Mutating a minibinder against the G domain of Obg

The target is the OBG-type G domain of the GTPase Obg from Cereibacter sphaeroides.

Target sequence: ADAGLLGLPNAGKSTFLSATSNARPKIADYPFTTLVPNLGVVGVDGKEFVIADIPGLIEGASEGRGLGDQFLAHVERCSVLLHLVDGTSSTIVKDYRTIIGELEAYGGDLALKPRITAMNKIDAMDSKQISDRRRALEKATGGKVFTISGVAGTGLMDVLRALWAEID

Starting binder sequence: SEAARRLAEEYQRALREAAREGGSAEEWGDIVMYFNQRMQRFSKSQRREIRERLERFRRENPDIRAELRPKFAEYVEELRAERGEERGRSQ

The predicted pose of the binder on its target:
Amino acid sequence: ADAGLLGLPNAGKSTFLSATSNARPKIADYPFTTLVPNLGVVGVDGKEFVIADIPGLIEGASEGRGLGDQFLAHVERCSVLLHLVDGTSSTIVKDYRTIIGELEAYGGDLALKPRITAMNKIDAMDSKQISDRRRALEKATGGKVFTISGVAGTGLMDVLRALWAEID
Amino acid sequence: SEAARRLAEEYQRALREAAREGGSAEEWGDIVMYFNQRMQRFSKSQRREIRERLERFRRENPDIRAELRPKFAEYVEELRAERGEERGRSQ
């Protein structure tokens, strides 16, 4: 995969992948299949790349369970990570920090990999919530936080362009 | 670049000091979050330089890496507990 998709279980990863994906590679392309990641071929401005949502990646890394190790090698080969954060969460900064901590606990220097952060589900938020939570999350990340909705399709192309810029 | 080198060296020193003093999971988490925050301000090529320096540091200092892993696991567990408690109150 060219890009890895991160986030807590209800961050909207599957919805994002469905909303941006042109095609899904066949499962037969994964010969070591005790856990099959969701993959999508995404297109932006005439370019294509593969993005992976790897189930269970984050939930098990810090606990040392072997379930995720086979697929964490896949994440290590990604050029960029996209971190989706549920904008409707009352614990948005802690949600962000949990994923960063899981990346560090894995120990493959994954937390150093280029990463883009997007606050998802803005269709379910009013403008004050969006502004306040984006600002809080930007303070925590130290950089730009995209605001998107996988359900409504809002802001997705800007994210894909930013991902491509890191891949290229 | 000089700025990239300085950030990498600052982080390495912070990790060594925390390992030597046996810092709490929260202190290790704060170090990691600060470093990740600063990384975002660098260019693509500078971030690659920082990453390469830190990967080398971790290879050359396996004892520090071994001490770090359980502290990050504790940090994540603390965040999960705090998130669960806060979400339980949000009804």

All structures and binding outcomes here are computed predictions, not measurements.

1. With the starting binder as the template, does Arg51Thr + Arg65Ser + Glu86His render it less effective at binding? Prediction: Yes, less effective, so the template, always the best design so far, stays. Binder Thr51 keeps arginine's contact with target Leu112 and adds a hydrogen bond to its backbone. However, Ser65 gives up a faint contact, and His86 loses glutamate's packing against target Thr91 and salt bridge to Lys94. These losses may outweigh the gain.

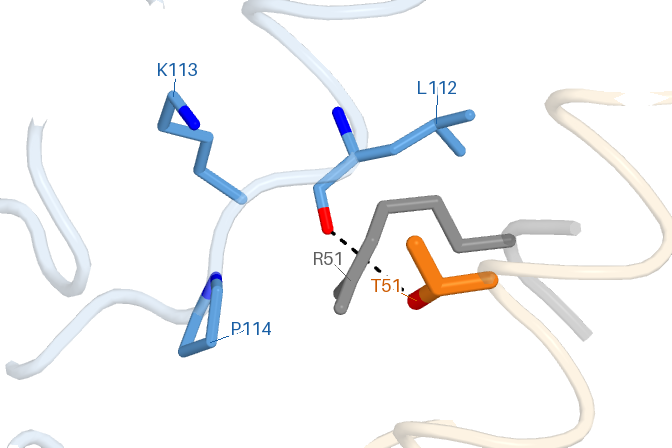
Arg51Thr, with the old side chain in gray, the new one in orange, and target Leu112, Lys113 and Pro114 in blue. Here and below, any dashes link polar atoms that lie close in one sampled model; the discussion ignores those that don't recur across predictions.

2. How does Met33Tyr + Leu79Tyr + Arg83Asp alter the way the binder recognises the target? Prediction: Recognition worsens greatly. In the template, Met33 rests on target Arg97 and Ile100, Leu79 lies against target Lys94, Arg97 and Thr98, and Arg83 pairs with target Asp95. The candidate cannot be placed reliably, so crowding by the tyrosines and repulsion between the aspartates are only possibilities.

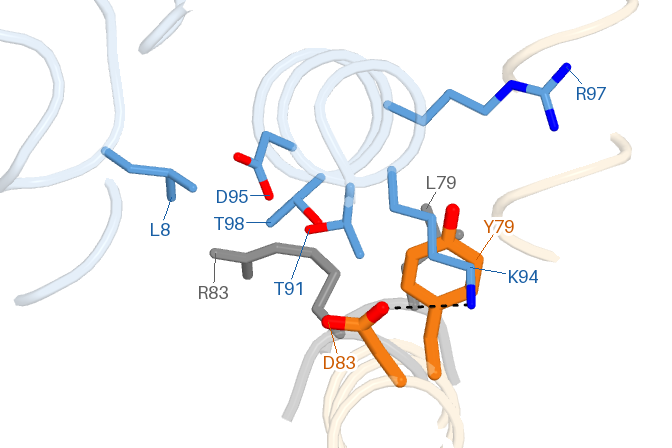
Arg83Asp and Leu79Tyr, with target residues including Lys94, Asp95, Arg97 and Thr98.

3. Would Met33Arg + Tyr75Trp + Glu86Asp be expected to mature affinity? Prediction: No, it erodes affinity severely, and no dependable complex emerges. Binder Arg33 could bring positive charge close to target Arg97, while the shorter Asp86 might struggle to reach target Lys94. Binder Tyr75 has only a glancing contact to lose.

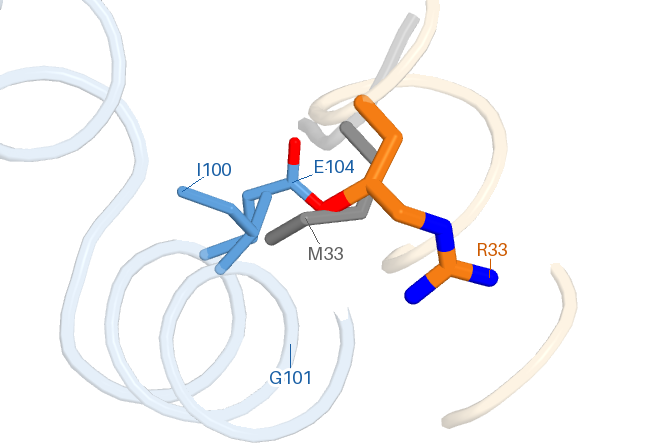
Met33Arg with target Ile100, Gly101 and Glu104, the template overlaid on the candidate's pose.

4. Does Met33Asn + Asn36Leu + Arg83Met render the binder less effective at binding? Prediction: No, far more effective, and this candidate becomes the template. Binder position 36 trades a hydrogen bond to target Arg115 for packing against Ile100 and Ala111, a nonpolar patch that plausibly suits leucine. Binder Asn33 still meets target Arg97, and Met83 lies along target Thr91, Lys94 and Asp95 without the former salt bridge. The credit cannot be divided among the mutations.

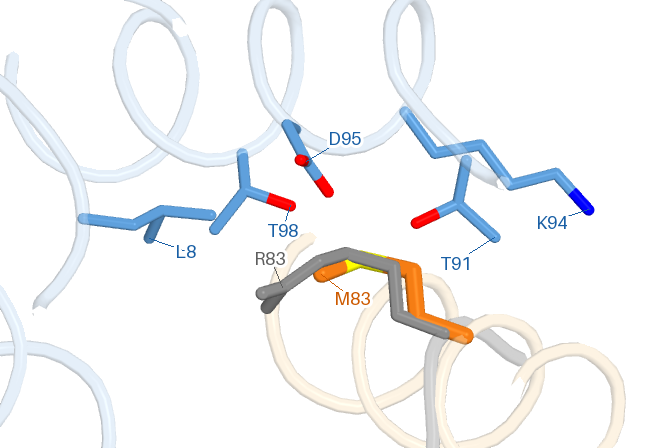
Arg83Met with target Leu8, Thr91, Lys94, Asp95 and Thr98.

5. How does Gln37His + Arg69Glu + Tyr75Gln alter recognition of the target? Prediction: Recognition worsens sharply, leaving the binder's placement uncertain. The template's Gln37 hydrogen-bonds to the backbone of target Lys139, and its Arg69 leans on target Ala105. A glutamate at position 69 may be unwelcome near the target's acidic Glu104 and Asp109, though the other mutations could contribute.

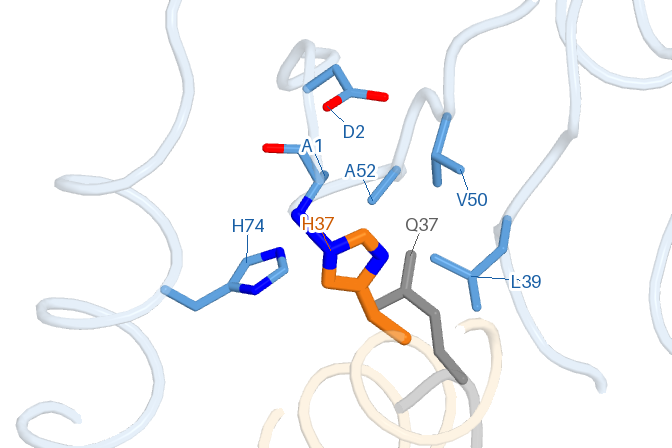
Gln37His with target residues including Leu39, Val50 and His74, the template overlaid on the candidate's pose.

6. Would Gln37Ile + Arg41Tyr be predicted to mature affinity? Prediction: No, it erodes affinity heavily. Isoleucine cannot make the side-chain hydrogen bond that binder Gln37 offers target Lys139, and tyrosine replaces an arginine that only grazes target Gly142. With no trustworthy bound structure, the cause stays open.

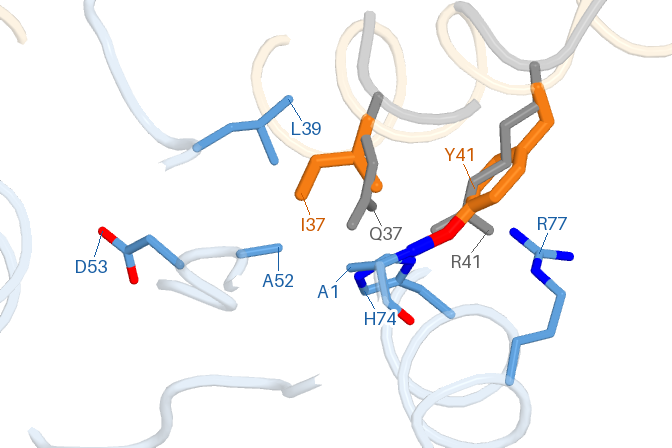
Gln37Ile and Arg41Tyr with target residues including Leu39, His74 and Arg77, the template overlaid on the candidate's pose.

7. Does Lys44Arg + Leu79Ser + Arg80Thr make the binder less effective? Prediction: Yes, far less effective, with no convincing docked arrangement. In the template, Lys44 hydrogen-bonds to the target backbone at Ala165 and Asp168, Leu79 covers target Lys94, Arg97 and Thr98, and Arg80 pairs with target Glu102. Small, uncharged serine and threonine probably cannot replace that packing and salt bridge.

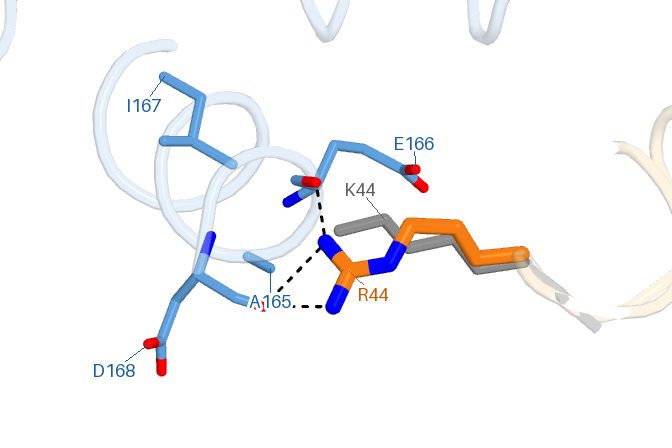
Lys44Arg with target Ala165, Glu166, Ile167 and Asp168, the template overlaid on the candidate's pose.

8. How does Gln37Lys + Arg41Ser change the way the binder recognises the target? Prediction: Recognition becomes much worse. Binder Lys37 merely brushes target Gly142, where glutamine engages Lys139 and Thr141, and Ser41 makes no lasting contact. Binder Tyr11 gains contacts with target Gly108 and Leu112, but Asn33, Phe35 and Leu36 come away from target Arg97, Leu112 and Ile100, respectively. This suggests that the whole binder shifts.

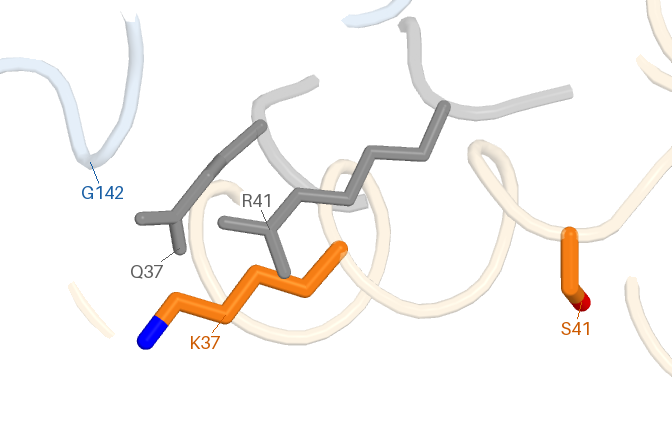
Gln37Lys and Arg41Ser with target Gly142, the template overlaid on the candidate's pose.

9. Would Glu77Leu be expected to act as an affinity-maturing change? Prediction: Yes, it matures affinity and joins the template. Binder Glu77 only skims target Ser62, and leucine has no stable contact, so direct interactions do not explain the gain. The effect may be indirect, since binder Val76 now settles against target Ser62, and Arg80 against target Thr98.

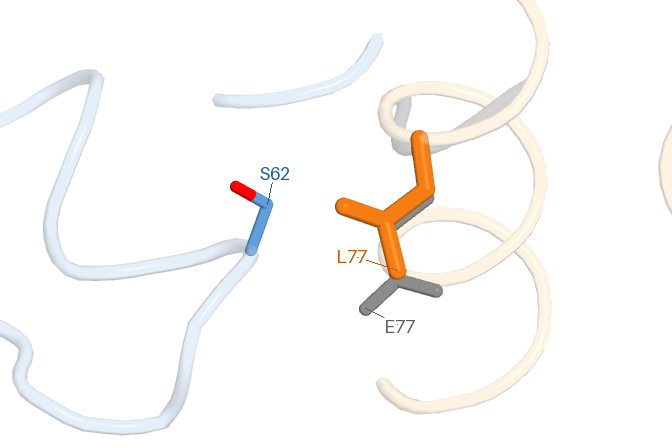
Glu77Leu with target Ser62.

10. Does Tyr34Asp + Arg41Gln render the binder less effective at binding? Prediction: Yes, less effective. Binder position 34 has no persistent target contact before or after, and position 41 remains at the fringe of target Gly142. Binder Arg87 even gains a hydrogen bond to target Ser89, so the contacts leave the decline unexplained.

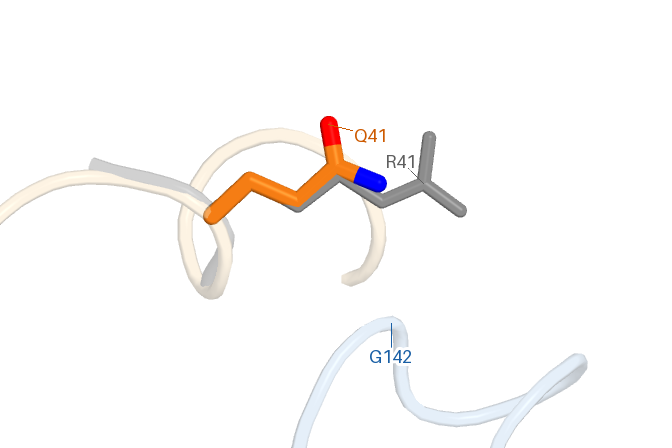
Arg41Gln with target Gly142.

11. How does Leu36Ile + Arg65His alter recognition? Prediction: Recognition worsens greatly, and the bound arrangement becomes unreliable. The template's Leu36 sits against target Ile100 and Ala111, while its Arg65 hydrogen-bonds to the backbone of target Gly107. Isoleucine branches nearer the main chain and may fit poorly, and histidine may lack arginine's reach. Either could be responsible.

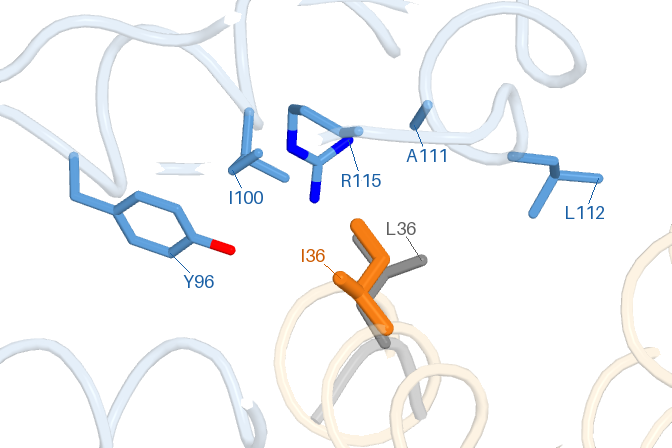
Leu36Ile with target Tyr96, Ile100, Ala111, Leu112 and Arg115.

12. Would Gln37Ala + Phe72Met be predicted to mature affinity? Prediction: Yes, affinity improves, and both mutations enter the template. Binder Ala37 gives up the hydrogen bond to target Lys139 and only lightly meets Ala140, Thr141 and Gly142, so that bond appears dispensable. Binder Met72 keeps phenylalanine's packing against target Glu104 and Ala105, but not Gly101. A small residue at 37 or a flexible one at 72 may ease the fit.

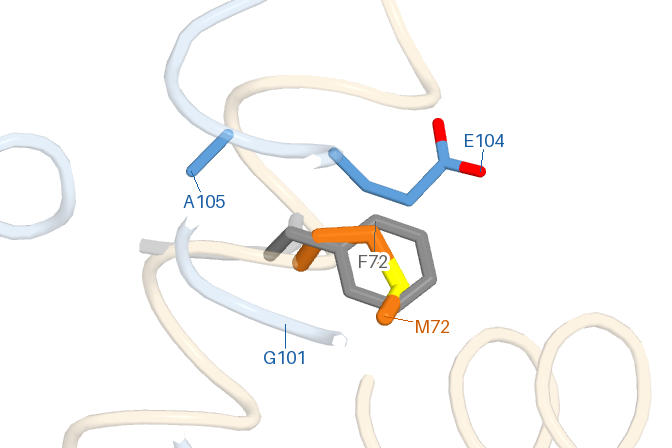
Phe72Met with target Gly101, Glu104 and Ala105.

13. Does Arg69Asn make the binder less effective at binding the target? Prediction: Yes, far less effective, with no credible placement on the target. The template's Arg69 hydrogen-bonds to the backbone of target Ala105 and Tyr106 and lies against Ala105 and Gly107. This lone mutation isolates the position's importance: asparagine probably lacks the length and positive charge to engage that backbone.

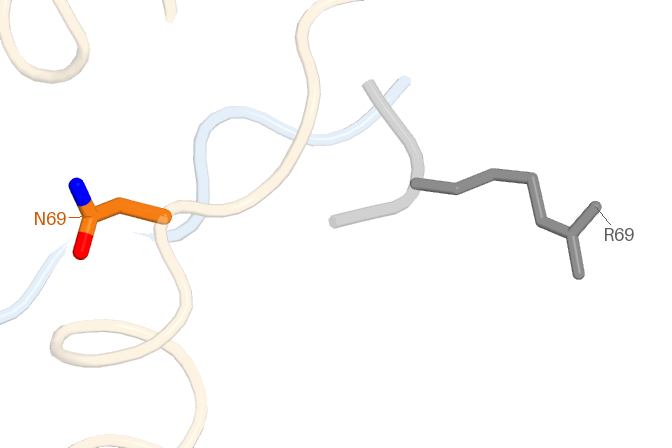
Arg69Asn, with the template overlaid on the candidate's pose.

14. How does Leu79Glu alter the way the binder recognises the target? Prediction: Recognition is about unchanged, and the template keeps leucine. Binder position 79 exchanges packing against target Lys94 and Arg97 for a salt bridge to Lys94, while binder Tyr75 picks up contact with Arg97. Gains and losses appear to balance.

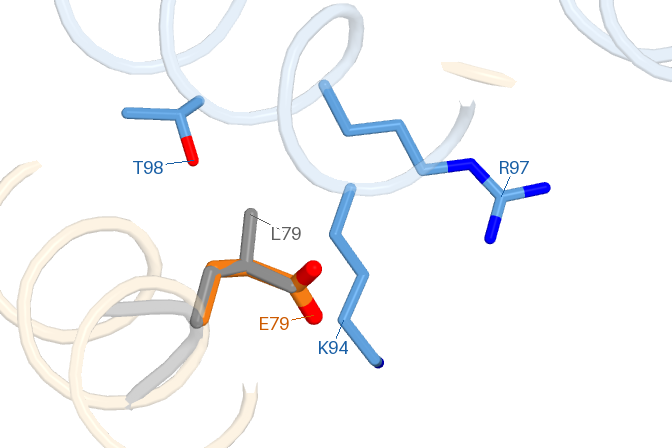
Leu79Glu with target Lys94, Arg97 and Thr98.

15. Would Asn33Lys + Arg58Asp be expected to mature affinity? Prediction: No, it erodes affinity severely, and the complex is no longer well defined. The template's Arg58 forms salt bridges with target Glu104 and Asp109, which would probably repel an aspartate. Binder Lys33 could likewise be repelled by target Arg97, although neither effect is tested alone.

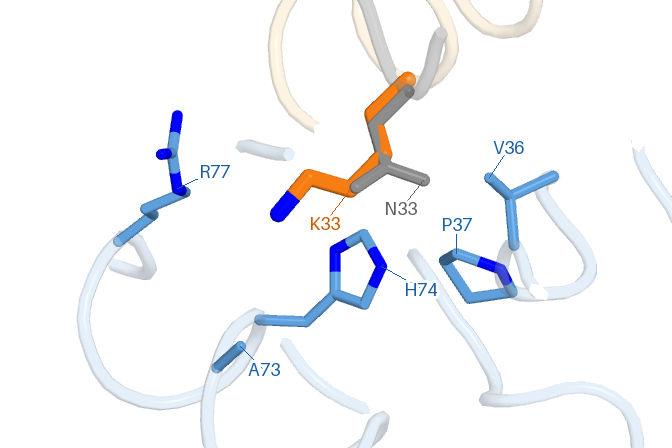
Asn33Lys with target residues including Val36, Pro37 and His74, the template overlaid on the candidate's pose.

16. Does Glu17Arg + Leu77Glu render the binder less effective? Prediction: No, about equally effective, so the template stands. Binder position 17 has no lasting target contact in either form, and position 77 remains marginal beside target Ser62. Binder Ala73 and Val76 lose contact with that serine as other contacts form elsewhere. Restoring glutamate costs little here, which cautions against treating Leu77 as essential.

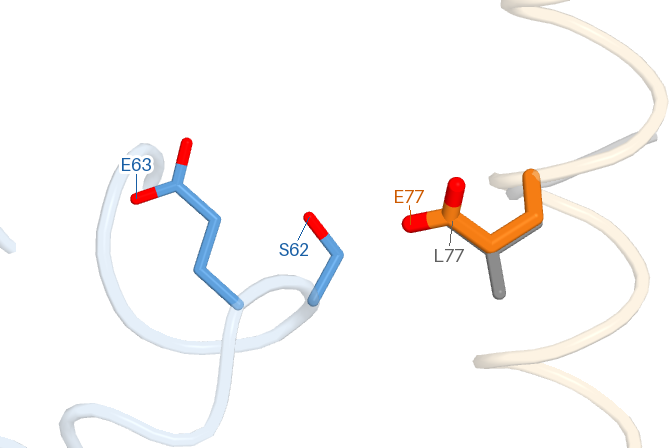
Leu77Glu with target Ser62 and Glu63.

The best design overall is candidate 12, carrying Met33Asn + Asn36Leu + Gln37Ala + Phe72Met + Glu77Leu + Arg83Met. It is predicted to bind far better than the starting binder, through a confidently modelled interface.

Final binder sequence: SEAARRLAEEYQRALREAAREGGSAEEWGDIVNYFLARMQRFSKSQRREIRERLERFRRENPDIRAELRPKMAEYVLELRAEMGEERGRSQ

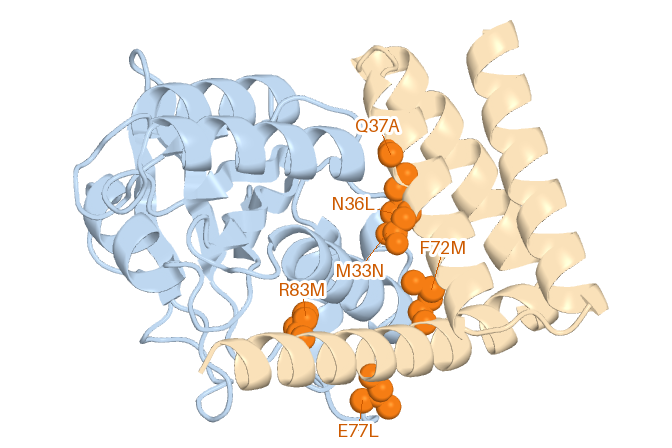
The final complex, with the target pale blue, the binder pale orange and side chains that differ from the start as orange spheres.

What does this target want from a binder? The predictions favor long, positive side chains facing its acids and exposed backbone. Binder Arg69, reaching target Ala105 and Tyr106, has the clearest support. Evidence from combined mutations also favors Arg58 against target Glu104 and Asp109, and Arg80 against target Glu102. Binder Arg47 pairs with target Glu166, while binder Glu82 and Glu86 complement target Lys94.

The predictions also favor nonpolar packing: Leu36 on target Ala111, Met72 on target Glu104 and Ala105, and Met83 on target Thr91 and Lys94. These go with a neutral Asn33 and a small Ala37 on the binder, though none is tested alone. Binder position 79 accepts leucine or glutamate.

The changes to avoid are shortening binder Arg69 and, less certainly because they come in combinations, placing acids at 58, 69 or 83, positive charge at 33, isoleucine at 36, or histidine, isoleucine or lysine at 37.